# Editing a minibinder against an Hcp1 family protein

Target sequence: MILLKLDGVTGDSQIPGYEDWIACTSCSWNIERTFSESAKAGTLDVNVGVAEIPPITLGKSFDVASVYLMQNAIAGGALGTAAQIHFLSTSGTEGTGAIYLEYKLFNPIVASWSISGDEDERPTEEVTLWYWKIWMQYYASTDGKNYVGKGNKGWDRTKNKSWDGK

Starting binder sequence: HDDDDDEPLSEKTKAMVRQGLKMLKAEAKRDPLARALRYGMLLVAEENPKNRKKVLRRFFKAGEPLFKILEKRRQQ

Here is the predicted structure of the unmutated complex.
């Protein structure tokens, strides 16, 4: 289960602990690097280009948040200060609803918004969020009931350096 | 059995929809964005499947020029 909290946009989630969050069906973040032509020449050195830090993409079904996201995509502007994306475990133990992956975004902006209408009762949509800073945290359990942070990474575009998610 | 445990919308969401419809009513007559947003709010609130299909068609009809604008921005 994937849940988005987006400042300035109220969702309609009724999940305990995630009231007013936005329910999502997918989340993807793709980081790519470009290799230089010197690598094609078969030298001992490979020149690796600078990684591009892309927007993050969320899939969701149409809900009350979609109306506000559509307005923002068309009219422009920042949504607010922050966003959080929580990936929740589907386990039926005490870990039910436990976070196993988390993103934090600073100053998110709707980079793109699209909607697909088919014969389903509700349209599906894709939202791409641009940001000035991003942070992610992985959580794991070694005993099947307690989850602890195992690693985190963050990046600040404005300072071209690491960000600690604060 | 009592089947009244179907709760598709919270009271908070219903209030947001009512307020949004109120604020958009006048602007929807002259502003394509406001018209699309109004049908979006109606789509959120519509629980009758027959009426929902009608609202969905109106939403896509009102939104079509705006979706073209968004597609052009994505290609730039």
């Amino acid at each position: 289960m994937i849940l988005l909290k987006l400042d300035g946009v109220t969702g309609d989630s009724q999940i305990p602990g995630y009231e007013d969050w936005i329910a999502c069906t997918s989340c993807s973040w793709n980081i790519e690097r470009t290799f230089s032509e010197s690598a094609k020449a078969g030298t001992l050195d490979v020149n690796v280009g600078v990684a591009e830090i892309p927007p993050i993409t969320l899939g969701k079904s149409f809900d009350v948040a979609s109306v506000y996201l559509m307005q923002n995509a068309i009219a422009g502007g920042a949504l607010g200060t922050a966003a959080q994306i929580h990936f929740l475990s589907t386990s039926g133990t005490e870990g039910t609803g436990a976070i196993y992956l988390e993103y934090k975004l600073f100053n998110p902006i709707v980079a793109s918004w699209s909607i697909s209408g088919d014969e389903d009762e509700r349209p599906t949509e894709e939202v791409t969020l641009w940001y000035w800073k991003i942070w992610m945290q992985y959580y794991a359990s070694t005993d099947g009931k307690n989850y602890v942070g195992k690693g985190n990474k963050g990046w600040d575009r404005t300072k071209n350096k690491s960000w600690d998610g604060k | 059995h009592d089947d009244d445990d179907d709760e598709p919308l919270s009271e908070k969401t219903k209030a947001m929809v009512r307020q949004g419809l109120k604020m958009l009513k006048a602007e929807a007559k002259r502003d394509p964005l406001a018209r699309a947003l109004r049908y979006g709010m109606l789509l959120v609130a519509e629980e009758n499947p027959k009426n929902r299909k009608k609202v969905l068609r109106r939403f896509f009809k009102a939104g079509e020029p705006l979706f073209k604008i968004l597609e052009k921005r994505r290609q730039q």

The target is a type VI secretion system effector of the Hcp1 family from Planctomycetia, possibly a single domain of it. The binder has 76 residues and three helices.

The site includes a target helix bearing Val64, Val67, Met70 and Ile74, with Phe62 just before it, and a strand bearing Trp113 and Ile115. Beyond the strand, a charged loop runs through Glu119 and Arg122 to Pro123. Loop residues Thr10, Asp12, Gln14 and Asp20 complete the site.

All structures and binding changes here are computed, and none is confirmed by measurement. Each trial edits the reference, meaning the best design so far.

## Trial 1: L43M + R52F + L56A + L66A

Binder Leu43, Leu56 and Leu66 rest on target Phe62, Pro123 and Ile74, respectively. Binder Arg52 lies near the like charge of target Arg122. Would these edits tighten or loosen the grip?

Prediction: Loosen it greatly. No reliable pose emerges. Shortening two leucines may cost more than relieving the repulsion gains, but no edit is tested alone.

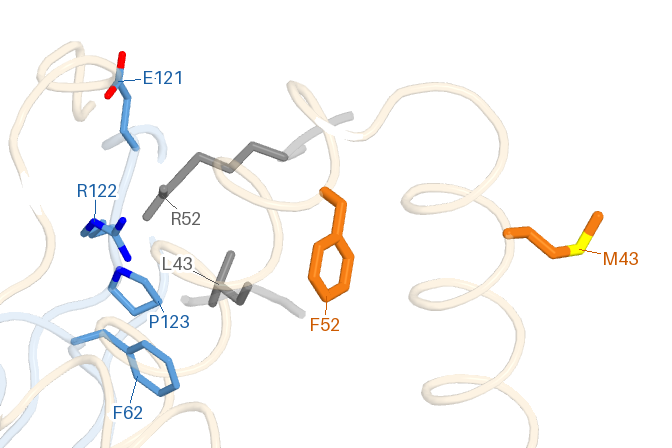
L43M and R52F, laid onto the reference pose near target Phe62, Arg122 and Pro123, with old side chains gray, new ones orange and target residues blue. Here and below, any dashes link polar atoms that lie close in one sampled model; the text follows the consensus of the predictions, so the two can differ.

## Trial 2: M41Y

Binder Met41, in helix 2, touches target Val64, Val67 and Tyr68. Is tyrosine here a gain, a loss or a wash?

Prediction: Gain, and M41Y enters the reference. Tyr41 keeps only target Val67, but binder Leu43 adds a backbone hydrogen bond to target Arg122, and binder Leu56 reaches target Glu119. The ring may help by slightly reseating the binder.

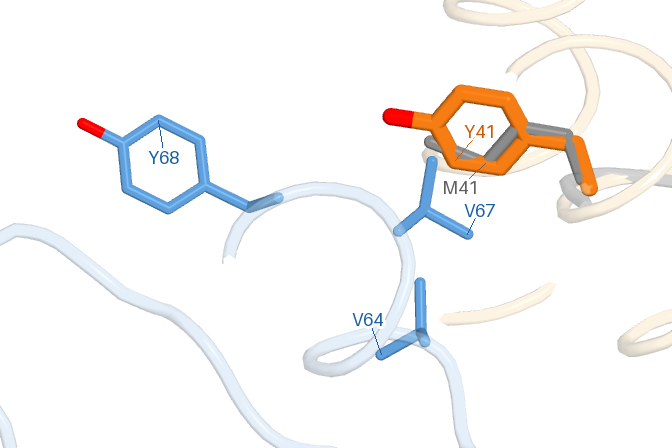
M41Y beside target Val64, Val67 and Tyr68.

## Trial 3: D6E + L43I + L70I + R74H

Binder Leu43 meets target Phe62, Arg122 and Pro123, while binder Leu70 meets target Ala73, Ile74 and Trp113. Binder Arg74 grazes target Ser112, and binder Asp6 has no steady partner. What do these edits do to the interaction?

Prediction: They loosen it. Ile70 keeps its partners, His74 settles on target Ser112 and Glu6 stays free, but Ile43 retains only target Phe62. Binder Thr13 and Leu56 also lose contacts. Isoleucine's early branching may fit position 43 poorly, though the cause is not isolated.

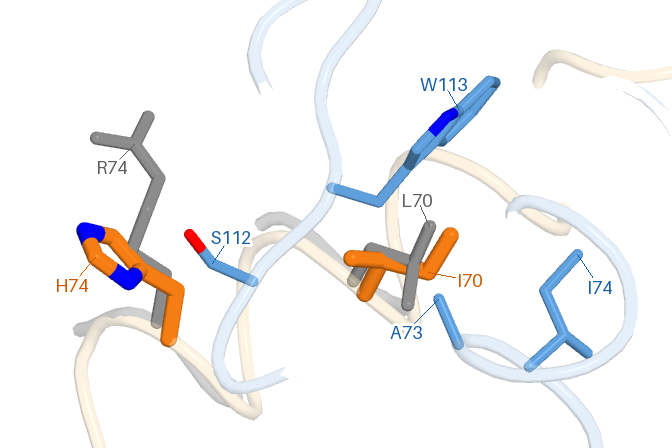
L70I and R74H near target Ala73, Ile74, Ser112 and Trp113.

## Trial 4: M16H + Y41N + F60H

Binder Met16 contacts target Thr10 and Val64, binder Tyr41 contacts target Val67, and binder Phe60 covers target Ile115, Ser116 and Pro123. Should we expect these edits to improve the binder?

Prediction: No, expect a steep decline. The binder finds no convincing placement. All three replacements are more polar, which probably suits these largely nonpolar patches badly.

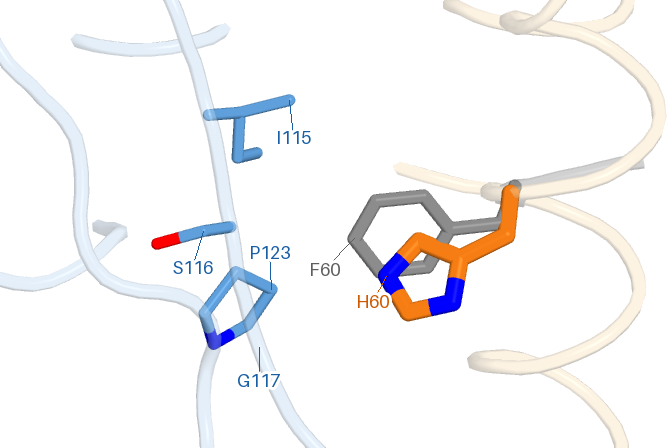
F60H, laid onto the reference pose near target Ile115, Ser116 and Pro123.

## Trial 5: L43Q

Binder Leu43, in helix 2, lies against target Phe62 and Pro123, and its backbone bonds to target Arg122. Would glutamine tighten or loosen the grip?

Prediction: Loosen it greatly. This edit alone leaves the pose uncertain. A polar amide probably pays for shedding water between two nonpolar rings and gets little back.

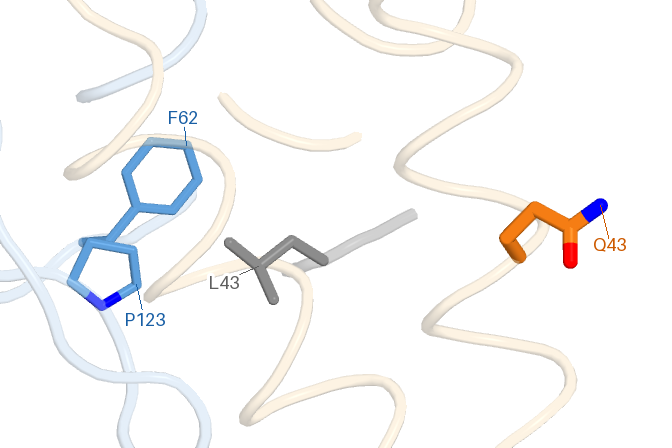
L43Q, laid onto the reference pose near target Phe62 and Pro123.

## Trial 6: L43Y

The same leucine, against target Phe62 and Pro123, becomes tyrosine. Gain, loss or wash?

Prediction: Wash, so the reference stands. Tyr43 lies against target Phe62, Arg122 and Pro123, and binder Arg74 meets target Ser112. The ring seems to supply the nonpolar surface that leucine offers and glutamine lacks.

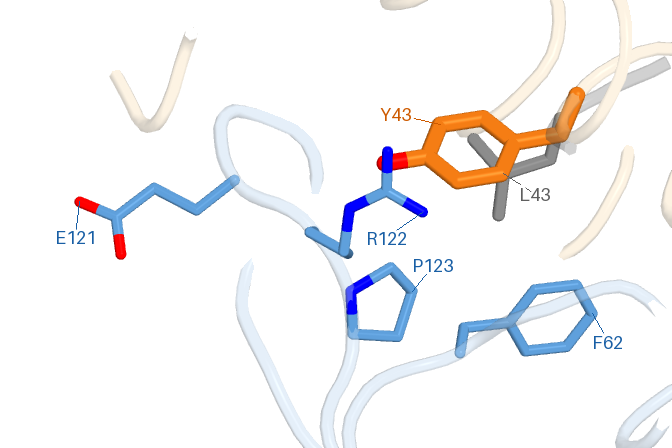
L43Y beside target Phe62, Arg122 and Pro123.

## Trial 7: L56W

Binder Leu56, in helix 3, touches target Glu119 and Pro123. What does tryptophan do to the interaction?

Prediction: Nothing notable, and the edit is not kept. Trp56 contacts target Gly117 and Pro123. However, binder Phe60 loses target Ile115 and Pro123, and binder Leu43 loses its backbone bond. The added bulk appears to win contact at its neighbors' expense.

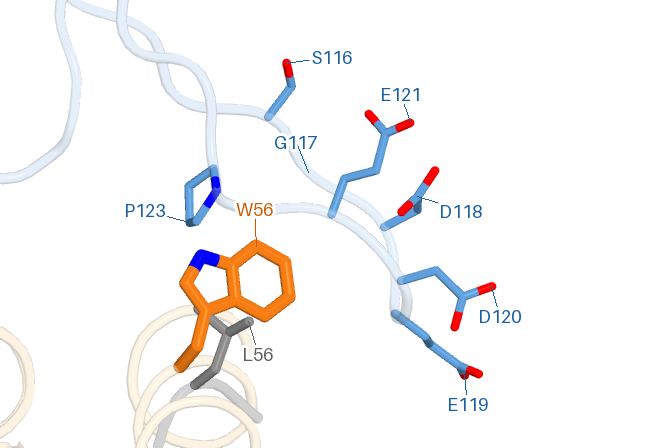
L56W near target Gly117, Glu119 and Pro123.

## Trial 8: L37M + F60W + R74K

Binder Leu37 sits on target Val67, Met70 and Gln71, and binder Phe60 on target Ile115, Ser116 and Pro123. Binder Arg74 brushes target Ser112. Should we expect improvement?

Prediction: Yes, and all three edits carry forward. Met37 keeps the same partners, Trp60 adds target Gly117, and Lys74 rests on target Ser112. Binder Leu33 and Ala36 gain target Gln71 and Met70, respectively. The larger ring plausibly covers the strand's end better, but credit cannot be divided.

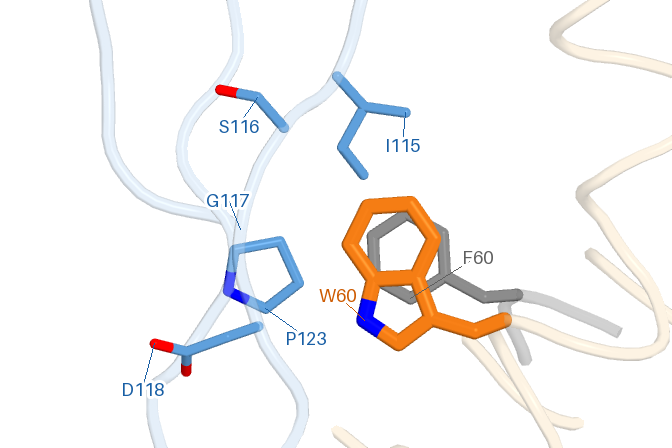
F60W near target Ile115, Ser116, Gly117 and Pro123.

## Trial 9: F67M

Binder Phe67, in helix 3, sits among target Met70, Trp113 and Ile115. Would methionine tighten or loosen the grip?

Prediction: Loosen it. Met67 holds no steady contact, and binder Leu70 loses target Ala73. Hydrophobicity alone seems insufficient here, where a broad, rigid ring can span helix and strand.

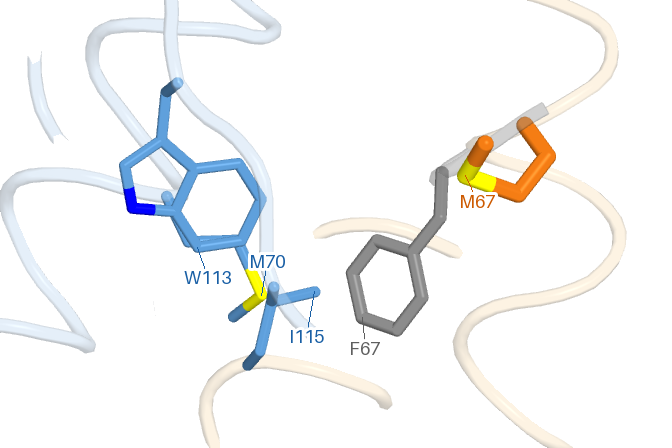
F67M near target Met70, Trp113 and Ile115.

## Trial 10: T13N + R52W + W60A + L70I

Binder Thr13 touches target Asp12 and Val64, and binder Arg52 is near target Arg122. Binder Trp60 covers target Ile115 through Gly117 and Pro123, while binder Leu70 meets target Ala73, Ile74 and Trp113. Gain, loss or wash?

Prediction: A large loss, with no dependable pose. Removing the Trp60 ring is a likely cause, though the other edits may contribute.

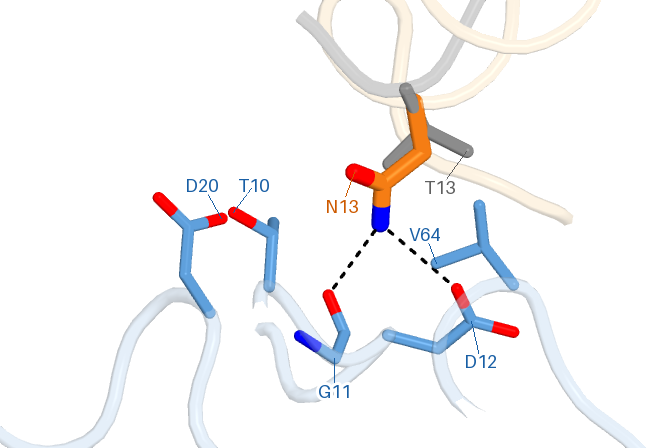
T13N, laid onto the reference pose near target Thr10, Asp12 and Val64.

## Trial 11: D2N + E7P + G40A

Binder Asp2 has no steady partner, binder Glu7 skims target Gln14, and binder Gly40 only grazes target Phe62 and Val67. What do these edits do to the interaction?

Prediction: Nothing notable, so none is kept. Ala40 presses on both of glycine's neighbors, while Asn2 and Pro7 change little. Binder Asp6 gains a salt bridge to target Arg122 and binder Trp60 bonds to the backbone of target Asp118, but binder Tyr41 loses a contact with target Val64. The added contacts bring no clear computed benefit.

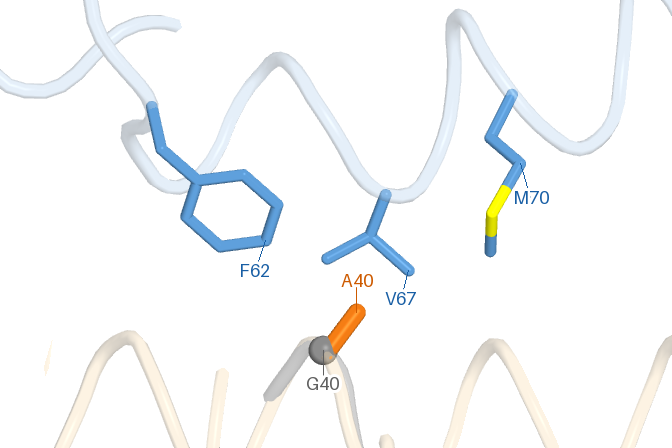
G40A near target Phe62, Val67 and Met70.

## Trial 12: D5N + T13I + R38Y + L43Y

Binder Asp5 and Arg38 have no steady partners. Binder Thr13 touches target Asp12 and Val64, and binder Leu43 touches target Phe62 and Pro123. Should we expect improvement?

Prediction: Yes, and all four edits join the reference. Ile13 keeps its partners, Tyr43 adds target Arg122, and Asn5 and Tyr38 stay free. Binder Leu9 reaches target Asp12, and binder Arg57 forms a salt bridge with target Glu119. Isoleucine may suit target Val64 better than threonine does. L43Y alone was neutral on an earlier reference, so the gain may depend on the other edits.

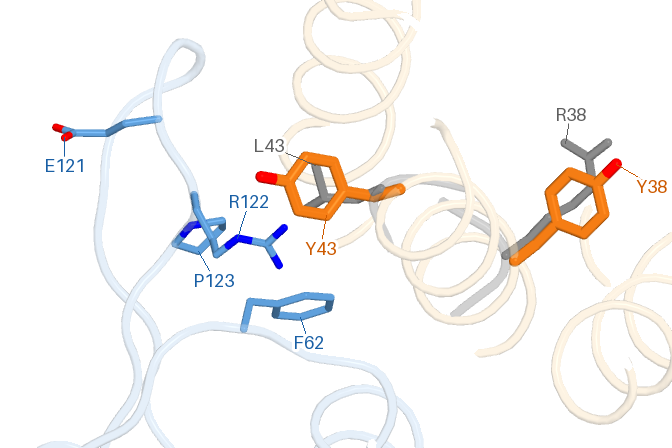
L43Y and R38Y, with target Phe62, Arg122 and Pro123.

## Trial 13: L9M

Binder Leu9, in the loop before helix 1, touches target Asp12. Would methionine tighten or loosen the grip?

Prediction: Neither, likely, and Leu9 stays. Met9 only brushes target Gln14, and binder Val44 loses target Val64. These contacts seem to matter little.

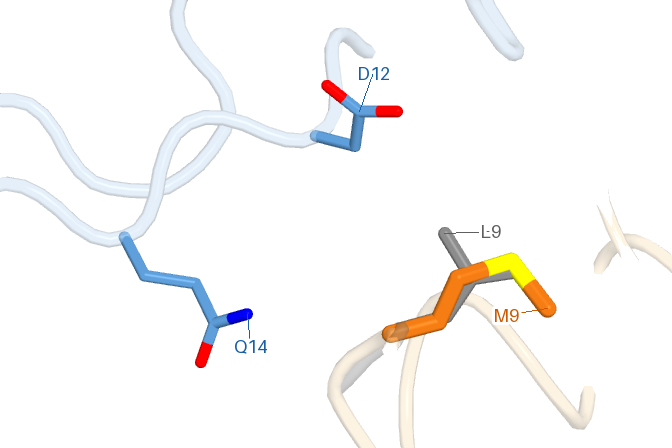
L9M near target Asp12 and Gln14.

## Trial 14: E11P + A26E + F67K + K74R

Binder Glu11 and Ala26, in helix 1, lack steady partners. Binder Phe67 contacts target Met70, Trp113 and Ile115, and binder Lys74 skims target Ser114. Gain, loss or wash?

Prediction: Loss. None of the new residues holds a steady contact, and binder Leu70 and Arg73 both lose target Ala73. As with F67M, losing the ring probably weakens this end of the interface, though here it is one edit among several.

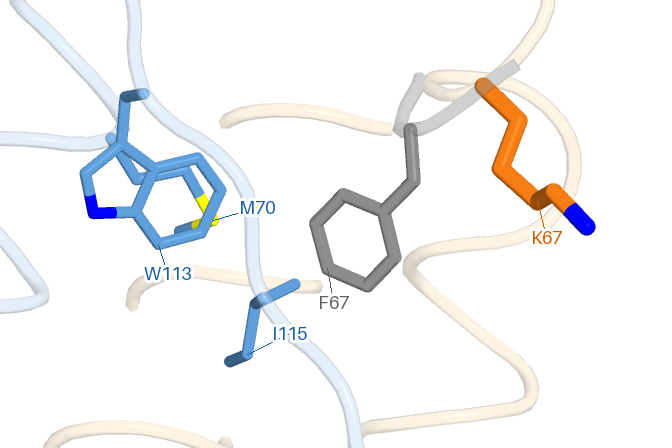
F67K near target Met70, Trp113 and Ile115.

## Trial 15: M16P + A36R + Y43E

Binder Met16 touches target Thr10 and Val64, binder Ala36 touches target Met70, and binder Tyr43 meets target Phe62, Arg122 and Pro123. What do these edits do to the interaction?

Prediction: They loosen it greatly, leaving no credible pose. Proline may disrupt helix 1, and the two new charges face nonpolar surface. Any of these could be responsible.

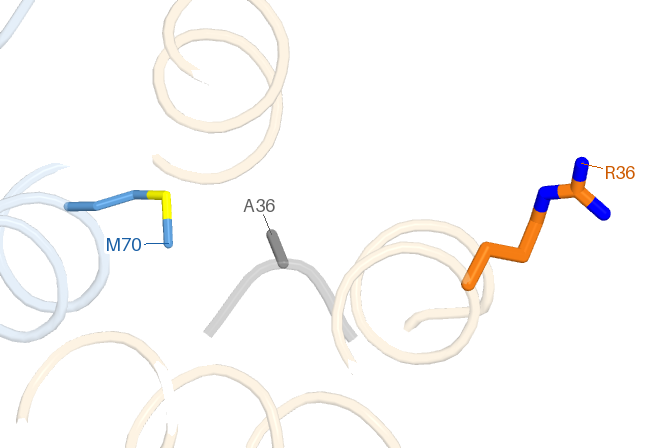
A36R, laid onto the reference pose near target Met70.

## The overall best

The design from trial 12 comes out best. It carries D5N + T13I + L37M + R38Y + M41Y + L43Y + F60W + R74K and is predicted to bind far better than the start, with a confidently modelled interface.

Final binder sequence: HDDDNDEPLSEKIKAMVRQGLKMLKAEAKRDPLARAMYYGYLYVAEENPKNRKKVLRRFWKAGEPLFKILEKRKQQ

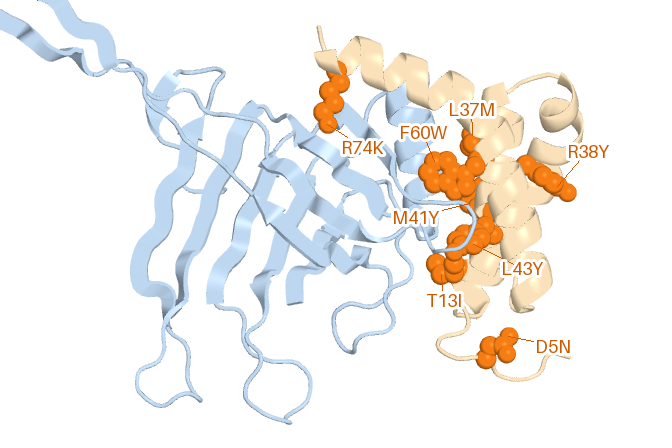
The final complex, with the target pale blue, the binder pale orange and side chains that differ from the start as orange spheres.

## What this target wants

The predictions favor a broad nonpolar face on binder helices 2 and 3. Single edits give the clearest evidence. They favor tyrosine at binder position 41 by target Val67, leucine or tyrosine at 43 on target Phe62 and Pro123, and phenylalanine at 67 among target Met70, Trp113 and Ile115.

Combined edits suggest a large aromatic at binder position 60, over target Ile115 and Pro123, and hydrophobic side chains at 13, 16 and 37 along the target helix. Binder Leu33, Val44, Leu56, Phe59, Leu66 and Leu70 complete the modelled packing. At the edges, binder Lys12 pairs with target Asp20, and binder Arg57 with target Glu119 and Asp120.

The predictions argue against polar side chains at binder position 43 and against losing the ring at 67. Less directly, they disfavor shrinking Trp60 or the contact leucines, placing charges on nonpolar patches, and putting proline inside a helix.